# Design review: a minibinder against a DUF4440 domain-containing protein

The target is a DUF4440 domain-containing protein.

Target sequence: MKKLLLLFCILLTINAISQTEAADKEAILSVLKTQEKAWNQNDLEGFMQGYWKSDSLKFYGSKGVTNGWQKTLDNYRKGYPSKEYTGTLSFTIEAITKIEDDSYYVMGQFHLVRDVGNANGVFLIIFRKIEGEWKVIADLSC

Starting binder sequence: SNEERRRAIRRAIRALKRLLKTVQQSLKQLISFFFANLDDFDEDDVEEFRMIVRLAMIAIEYLERSIRRLERMLQ

Predicted structure:
Amino acid sequence: MKKLLLLFCILLTINAISQTEAADKEAILSVLKTQEKAWNQNDLEGFMQGYWKSDSLKFYGSKGVTNGWQKTLDNYRKGYPSKEYTGTLSFTIEAITKIEDDSYYVMGQFHLVRDVGNANGVFLIIFRKIEGEWKVIADLSC
Amino acid sequence: SNEERRRAIRRAIRALKRLLKTVQQSLKQLISFFFANLDDFDEDDVEEFRMIVRLAMIAIEYLERSIRRLERMLQ
Repeated sequence: MKKLLLLFCILLTINAISQTEAADKEAILSVLKTQEKAWNQNDLEGFMQGYWKSDSLKFYGSKGVTNGWQKTLDNYRKGYPSKEYTGTLSFTIEAITKIEDDSYYVMGQFHLVRDVGNANGVFLIIFRKIEGEWKVIADLSC
Repeated sequence: SNEERRRAIRRAIRALKRLLKTVQQSLKQLISFFFANLDDFDEDDVEEFRMIVRLAMIAIEYLERSIRRLERMLQ
């Protein structure tokens, strides 16, 4: 019986899974970093590129639920009408956890430094890999 | 377009690097296991081990060469 070959195949499978999850987490963090950069350039539409561009996007903010990518962007434009309100955004990432293939949740905090008053909150967001790219499909931020 | 082609090449490099790390780590683990339990293996097991190591090293060399070729295409 080829017991060492079987063991090697098992090792390949375990290690392939581990490397895939590491790569997924790195890609998700890159999306969040790109979102920070866009926000900090007062580019709300650029920030929204991290979100699933769909009427099915769910955003649960402090003022309730918003359905859809465009409505979410419209709400950001109303709440953050100028650089005085967008300020400087940073994220503190506390968890990136696999739900299933091509989906993860992220838990963390957002921090805004602004002359009009600092703001901080927590978030839970759901990432899905859509057409080869990681997009936020649901966002709960408070 | 040229940017689409470059993105595809970068994706391929990342995928090959993941596979390379998978094979390298699996080989290191097999080598550790084999020598930690050397007394448990007969001559057929030793020949099986040698064959696996040889094939893994060939795969590693091929992956390394493929990655270098793709990286040159981005320069």

All structures and binding effects here are model predictions, and experiments might show something different.

## Design 1: I60R

The I60R variant, set against the starting design, is predicted to be a far weaker binder. I60, in the binder's second helix, has no steady contact with the target, yet with arginine there the complex cannot be modelled confidently. Contacts do not explain this, though a charge in place of a hydrophobic side chain may disturb the binder's own fold. The starting design remains the running best.

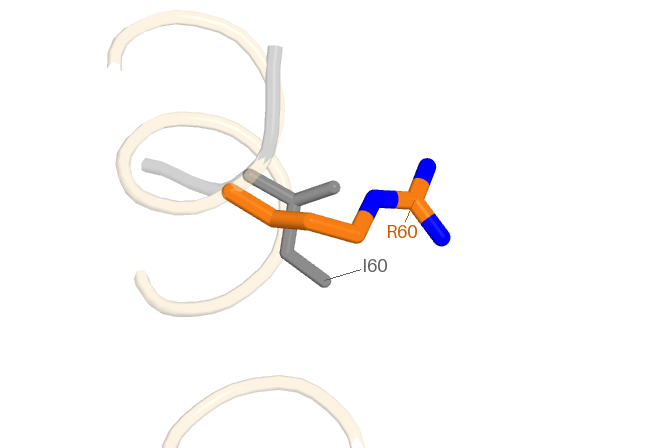
I60R is overlaid on the earlier pose, old side chain gray and new one orange, with no target residue (blue in these close-ups) near enough to draw. Dashes in these pictures mark polar contacts in a single prediction; a bond that most other predictions lack is treated as absent in the text.

## Design 2: L30R

Engineered into the running best, L30R greatly loosens predicted binding. L30, in the binder's first helix, rests against target L7 and F8, and the arginine variant has no reliable placement. These nonpolar target residues offer nothing to pair with a charge, so the likely cost is lost packing together with an arginine drawn out of water. The edit is dropped.

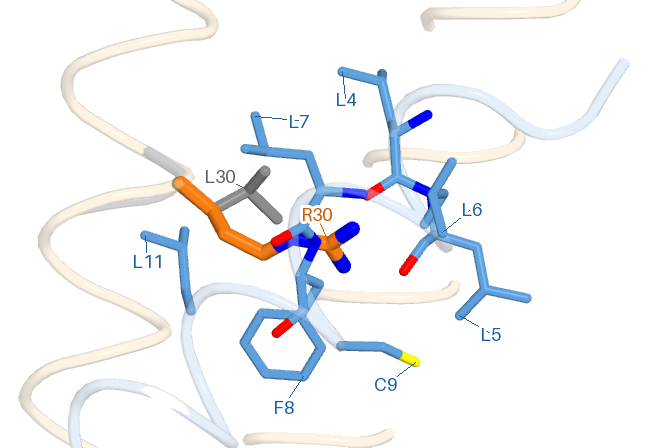
L30R is overlaid on the earlier pose, near target residues including L4, L7, F8 and L11.

## Design 3: T22E+L30T

With T22E+L30T, the binder is expected to grip the target far worse. In the first helix, T22 lies against target L12, N15 and A16, while L30 covers target L7 and F8. The variant yields no trustworthy complex. Glutamate brings charge to a partly nonpolar patch, and threonine is shorter and more polar than leucine, so either could be responsible. Neither is kept.

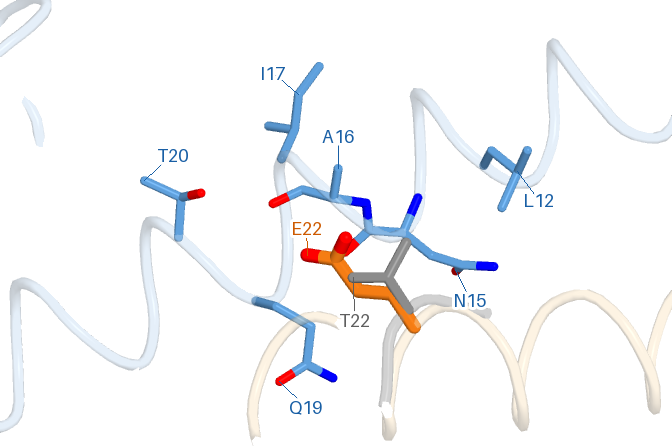
T22E is superimposed on the earlier pose, with target L12, N15, A16 and Q19 among its neighbours.

## Design 4: M57R

The M57R variant, set against the running best, is predicted to be a stronger binder. Position 57 is in the binder's second helix, and neither methionine nor arginine touches the target consistently, so the contacts leave the gain unexplained. An indirect effect on the binder's helices or overall charge is possible. M57R is carried forward into the new running best.

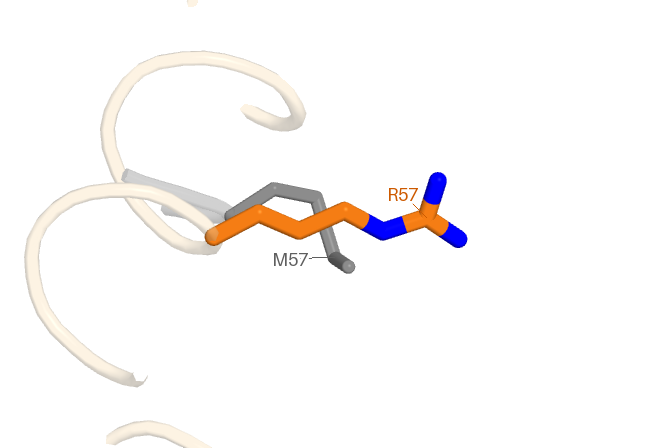
M57R is shown with no target residue close enough to draw.

## Design 5: T22Y+S26T

Built into the running best, T22Y+S26T sharply loosens computed binding. Binder T22 meets target L12, N15 and A16. One turn along, S26 nestles against target F8, L11 and L12, hydrogen bonding to N15 and to the backbone of L11 and L12.

The edited binder cannot be placed with confidence. Tyrosine adds a large ring and threonine a methyl branch, which suggests crowding where the helices approach closely, although the two effects are not separated. Both edits are discarded.

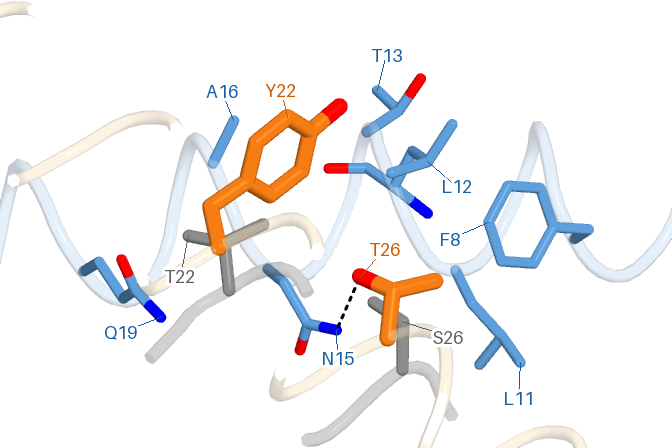
T22Y+S26T is shown with target residues including F8, L11, L12, N15 and A16.

## Design 6: V23D+F41E

With V23D+F41E, the modelled grip on the target is far worse. V23, in the binder's first helix, only grazes target L12, while F41, in the binder's loop, leans on target K3 and L4. No dependable pose emerges once both are acidic. Glutamate could in principle pair with target K3, but the loss of hydrophobic packing, at the interface or within the binder, probably matters more. Neither edit is retained.

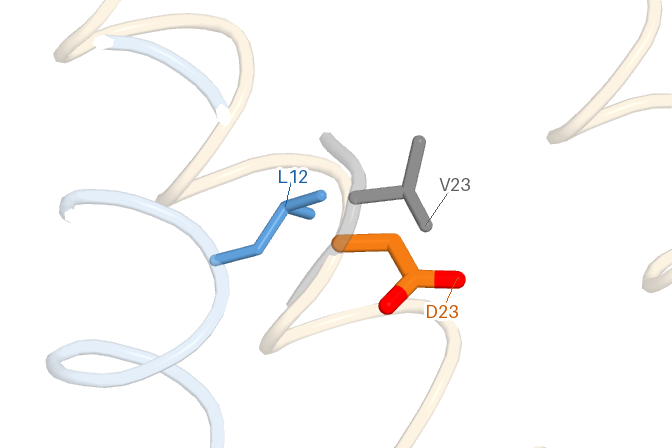
V23D is laid over the earlier pose beside target L12.

## Design 7: Q25R+D45W

The Q25R+D45W variant is predicted to be a much weaker binder than the running best. Q25, in the binder's first helix, touches target N15 and hydrogen bonds to N15 and Q19. D45, in the second helix, forms a salt bridge with target K3.

The variant's position on the target is uncertain. Tryptophan cannot replace the salt bridge, and arginine may be too long to reproduce glutamine's bonds, but the loss cannot be assigned to one edit. The pair is set aside.

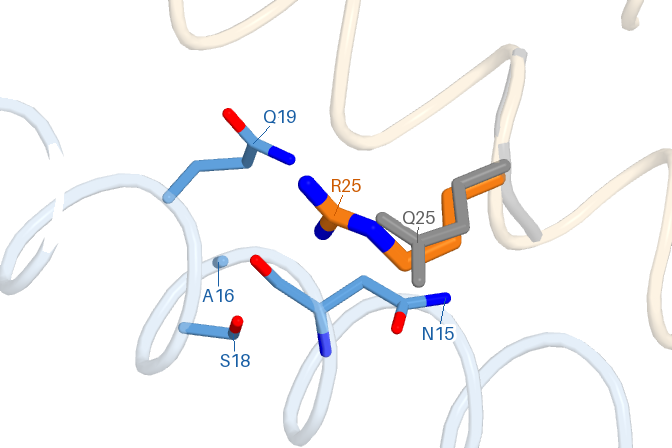
Q25R is overlaid on the earlier pose with target N15, A16, S18 and Q19.

## Design 8: R50Y+R57S

Engineered into the running best, R50Y+R57S greatly loosens predicted binding. Both positions lie in the binder's second helix and make no lasting target contact before or after, so the interface offers no direct explanation. The pair removes two positive charges, including the arginine that helps in design 4. That loss may contribute, but so may the new tyrosine. R50 and R57 stay.

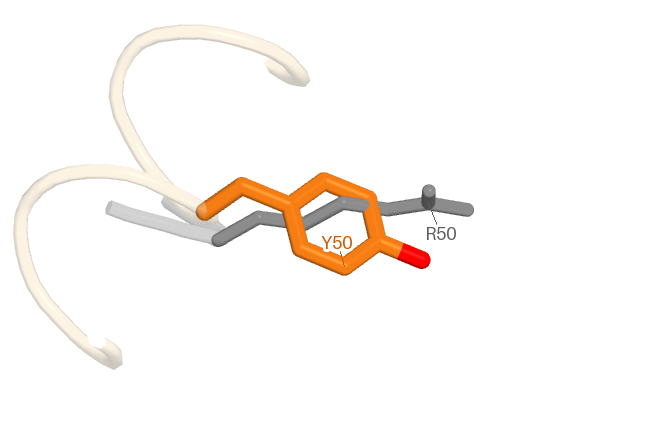
R50Y appears with no target residue in drawing range.

## Design 9: F33Y

With F33Y, the binder is expected to grip the target about the same. F33, in the first helix, lies against target L4 and L7, and tyrosine keeps both contacts. The aromatic ring appears to provide the useful surface against these leucines, while the added hydroxyl is accommodated without finding a partner on the target. The running best keeps F33.

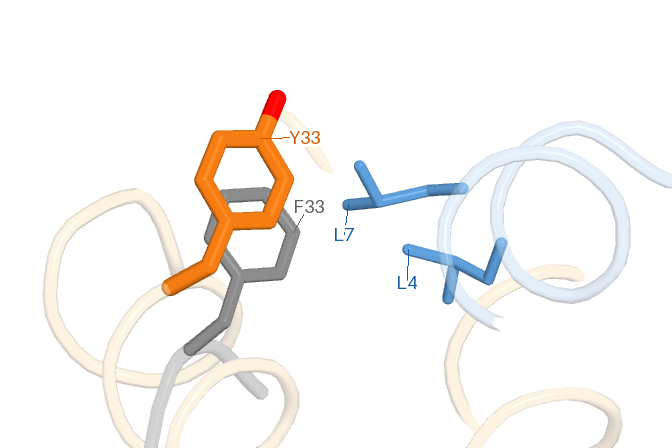
F33Y is shown beside target L4 and L7.

## Design 10: K21A+F33Y

The K21A+F33Y variant, set against the running best, is predicted to be an equivalent binder. In the first helix, alanine at 21 still touches target Q19, as lysine does, and Y33 still covers target L4 and L7. Since F33Y alone is neutral, the length and charge of binder K21 seem to add little. Neither edit is carried forward.

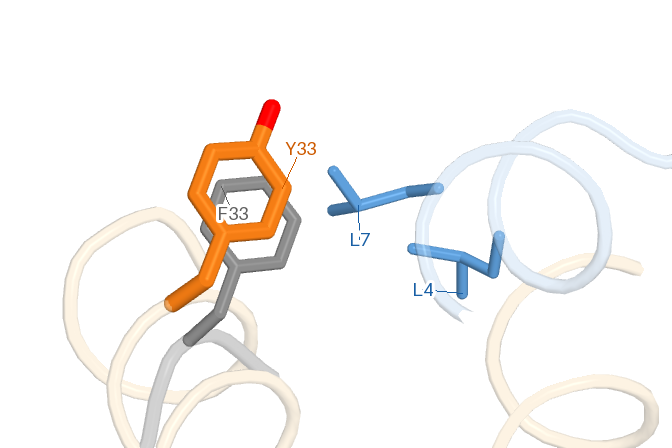
The F33Y edit of this pair is shown with target L4 and L7.

## Design 11: I31K

Introduced into the running best, I31K preserves computed binding. Although it follows L30 in the binder's first helix, position 31 has no regular target contact as isoleucine or lysine. Successive helical residues point about 100 degrees apart, which probably explains why a positive charge is tolerated here but not next door. The edit is not adopted.

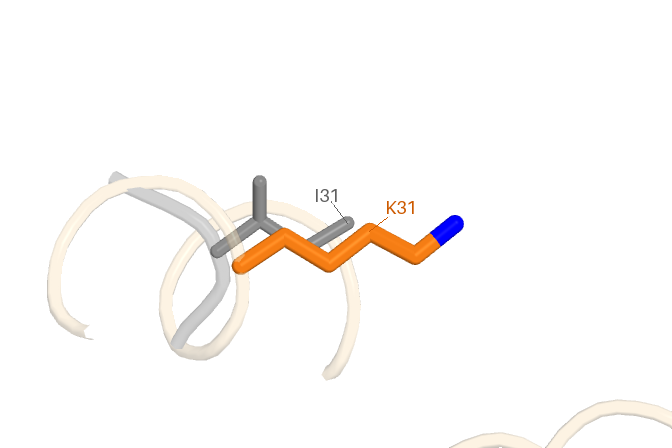
I31K is shown without target residues, as none lies near enough.

## Design 12: R18V+Q25E

With R18V+Q25E, the binder is predicted to grip the target far better. Both edits are in the first helix. R18 reaches target A23, whereas the shorter V18 sits against target Q19. E25 stays against target N15 but lacks the hydrogen bonds that Q25 makes to N15 and Q19. Elsewhere, binder R11 gains a contact with G132 in a target loop.

A compact valine may fit the target helix better than a flexible arginine, and both edits reduce the binder's positive charge. Neither is tested alone, so the credit belongs to the pair, which succeeds despite giving up hydrogen bonds. Both edits join M57R in the running best.

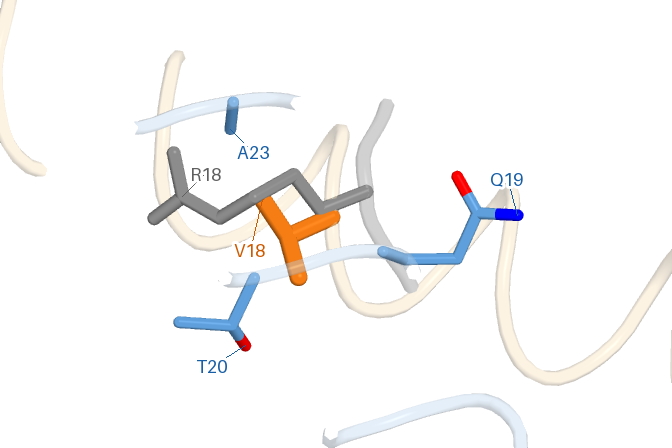
R18V is shown with target Q19, T20 and A23.

## Design 13: R11H

The R11H variant, set against the running best, is modelled as an equivalent binder. In the first helix, histidine keeps arginine's contact with target G132 and adds hydrogen bonds to the G132 backbone and to target E133. Such bonds at an interface edge may simply replace bonds to water, which would account for the lack of gain. R11 is retained.

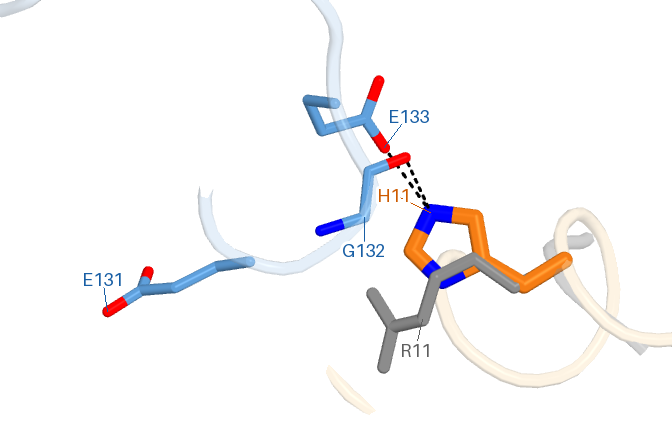
R11H is shown beside target E131, G132 and E133.

## Design 14: R11A+E48D

Engineered into the running best, R11A+E48D preserves predicted binding. Alanine at binder position 11 loses the contact with target G132, while binder R7 gains a salt bridge to target E133. In the second helix, E48 touches target K2 and L4 and hydrogen bonds to the backbone of K3, L4 and L5. The shorter D48 instead forms a salt bridge with target K2.

The first turn of a helix exposes backbone NH groups that suit a carboxylate, and a nearby lysine offers an alternative partner. The new charge pairs may therefore offset the lost contacts. The running best is unchanged.

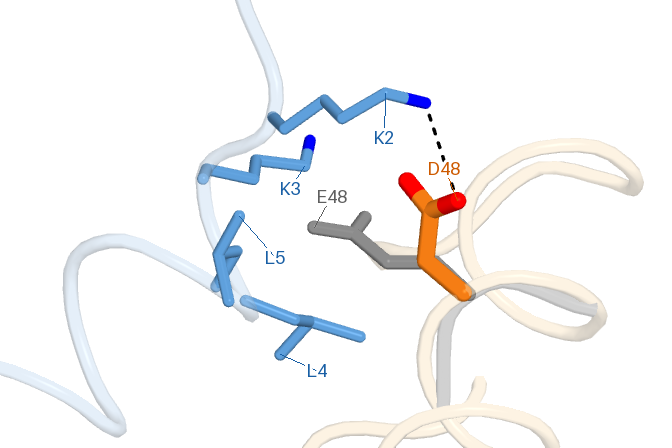
E48D is shown with target K2, K3, L4 and L5.

## Design 15: E48L+F49L

With E48L+F49L, the computed grip is far worse. The binder shifts on the target, and L48 touches target I10 instead of bonding to the backbone of K3, L4 and L5 as E48 does. Its second-helix neighbour F49 brushes target L4, whereas L49 has no steady contact. Leucine's side chain can neither accept hydrogen bonds nor pair with lysine, so losing the acid plausibly releases this end of the interface. Both edits are dropped.

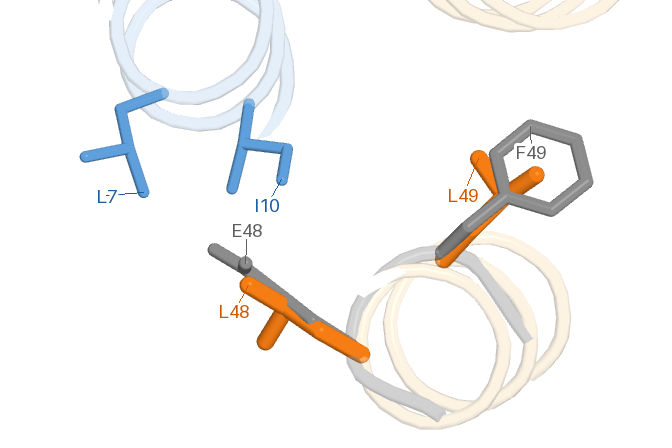
E48L+F49L is shown with target L7 and I10, the old binder overlaid on the new pose.

## Design 16: R11N+F33Y

The R11N+F33Y variant is predicted to bind about as well as the running best. In the binder's first helix, N11 keeps the contact with target G132, and Y33 keeps those with target L4 and L7. Together with the histidine and alanine variants, this suggests that position 11 needs neither a long side chain nor a positive charge. Neither edit is taken up.

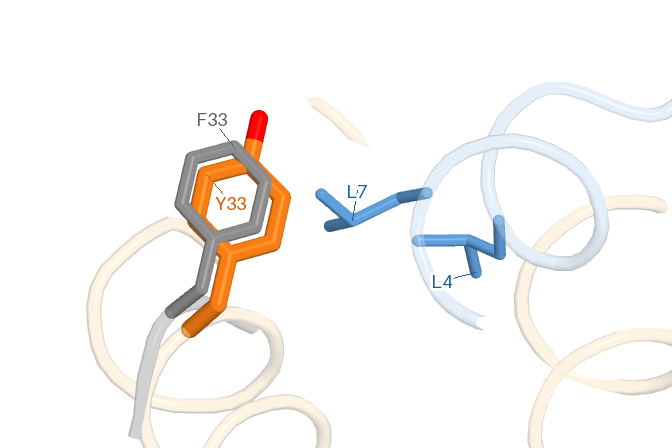
F33Y is drawn next to target L4 and L7.

## Design 17: F49L

Built into the running best, F49L preserves modelled binding. Phenylalanine and leucine at this second-helix position both make only glancing contact with target L4, so the ring seems dispensable. This points to E48L as the likely source of the large loss in design 15, although an effect of the combination remains possible. F49 stays.

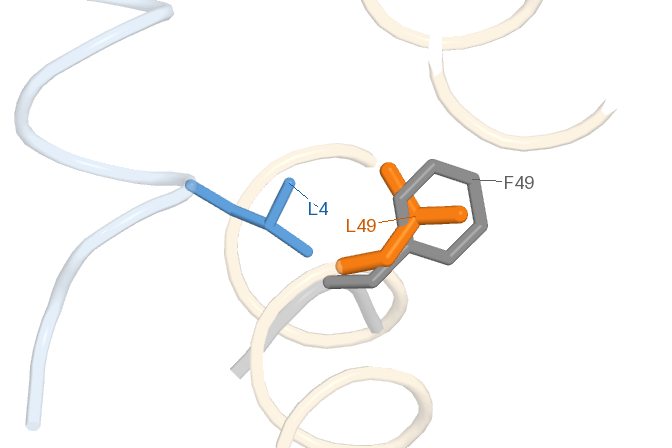
F49L is shown beside target L4.

## Design 18: F34I+F41L

With F34I+F41L, the binder is expected to grip the target far worse. F34 in its first helix and F41 in its loop both press on target L4, and the variant settles into no convincing pose. Both replacements are hydrophobic, so greasiness alone appears insufficient. At least one ring may be needed to enclose target L4 or to support the binder's loop. The edits are discarded.

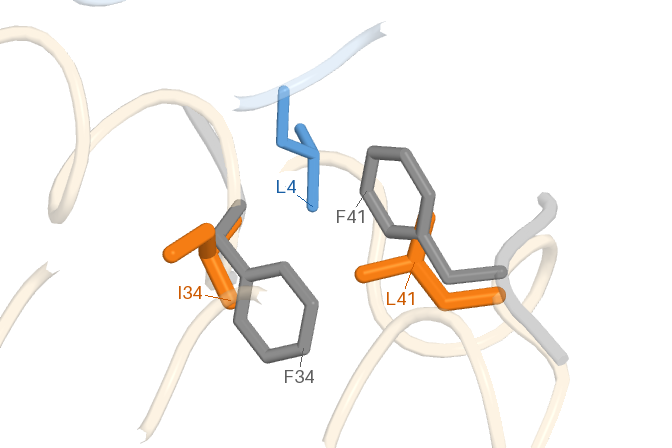
F34I+F41L is superimposed on the earlier pose with target L4.

## Design 19: I31K+F33Y

The I31K+F33Y variant, set against the running best, is predicted to be an equivalent binder. In the first helix, position 31 still has no steady target contact, and Y33 meets target L4 and L7 as F33 does. Binder R11 loses its contact with target G132 at no evident cost, a further sign that this contact is minor. The two edits, each neutral alone, are not carried forward.

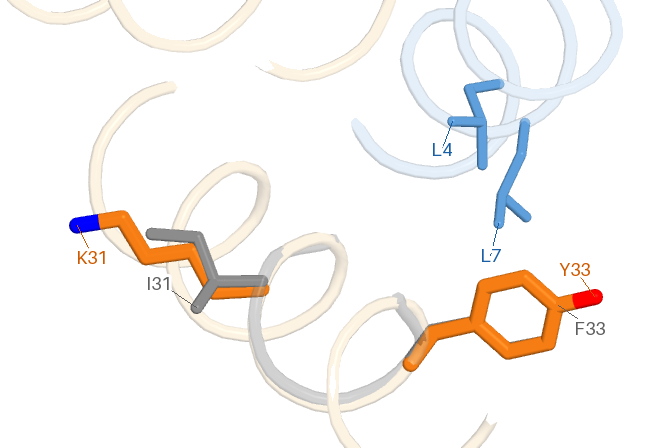
I31K+F33Y is shown with target L4 and L7.

## The overall best design

The best is design 12, which carries R18V+Q25E+M57R. It is predicted to bind far better than the starting design, and its interface is modelled with confidence.

Final binder sequence: SNEERRRAIRRAIRALKVLLKTVQESLKQLISFFFANLDDFDEDDVEEFRMIVRLARIAIEYLERSIRRLERMLQ

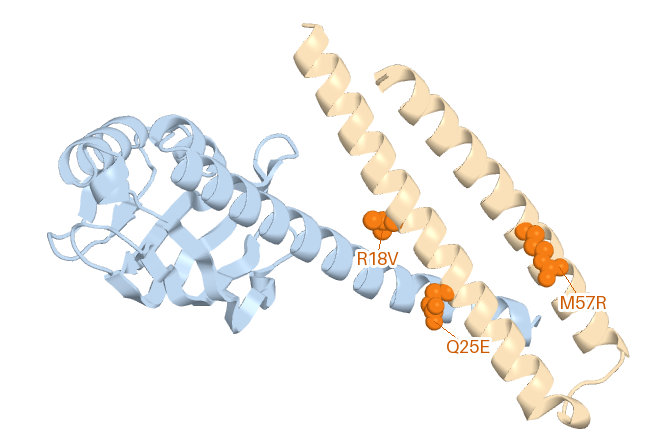
The whole final complex has the target in pale blue and the binder in pale orange, with the R18V+Q25E+M57R side chains as orange spheres.

## What this target wants from a binder

The predictions favor a binder that covers the hydrophobic face of the target's N-terminal helix, chiefly L4, L5, L7, F8, L11 and L12. Binder L30, F33, F34, F41 and I52 supply the nonpolar surface, although I52 is untested. Position 30 suits leucine, 33 accepts phenylalanine or tyrosine, and 34 and 41 are best left aromatic. Small side chains appear to suit binder positions 22 and 26, and both S26 and the untested Q29 hydrogen bond to target N15.

At the start of the target helix, the predictions favor acids on the binder: D45 facing target K3, and glutamate at 48, with aspartate tolerated alongside R11A. Toward the other end they favor binder V18 and E25 together, and away from the interface R57, for reasons the contacts do not reveal. Binder positions 11, 21, 31 and 49 have room for variation. Binder R14 forms a salt bridge with target E133, but extra hydrogen bonds to that region from position 11 bring no predicted gain.

The changes to avoid are arginine at binder position 30 or 60 and, on the evidence of paired edits, extra bulk at 22 and 26, acids at 23 and 41, loss of the acid at 45 or 48, removal of both rings at 34 and 41, and replacement of both arginines at 50 and 57.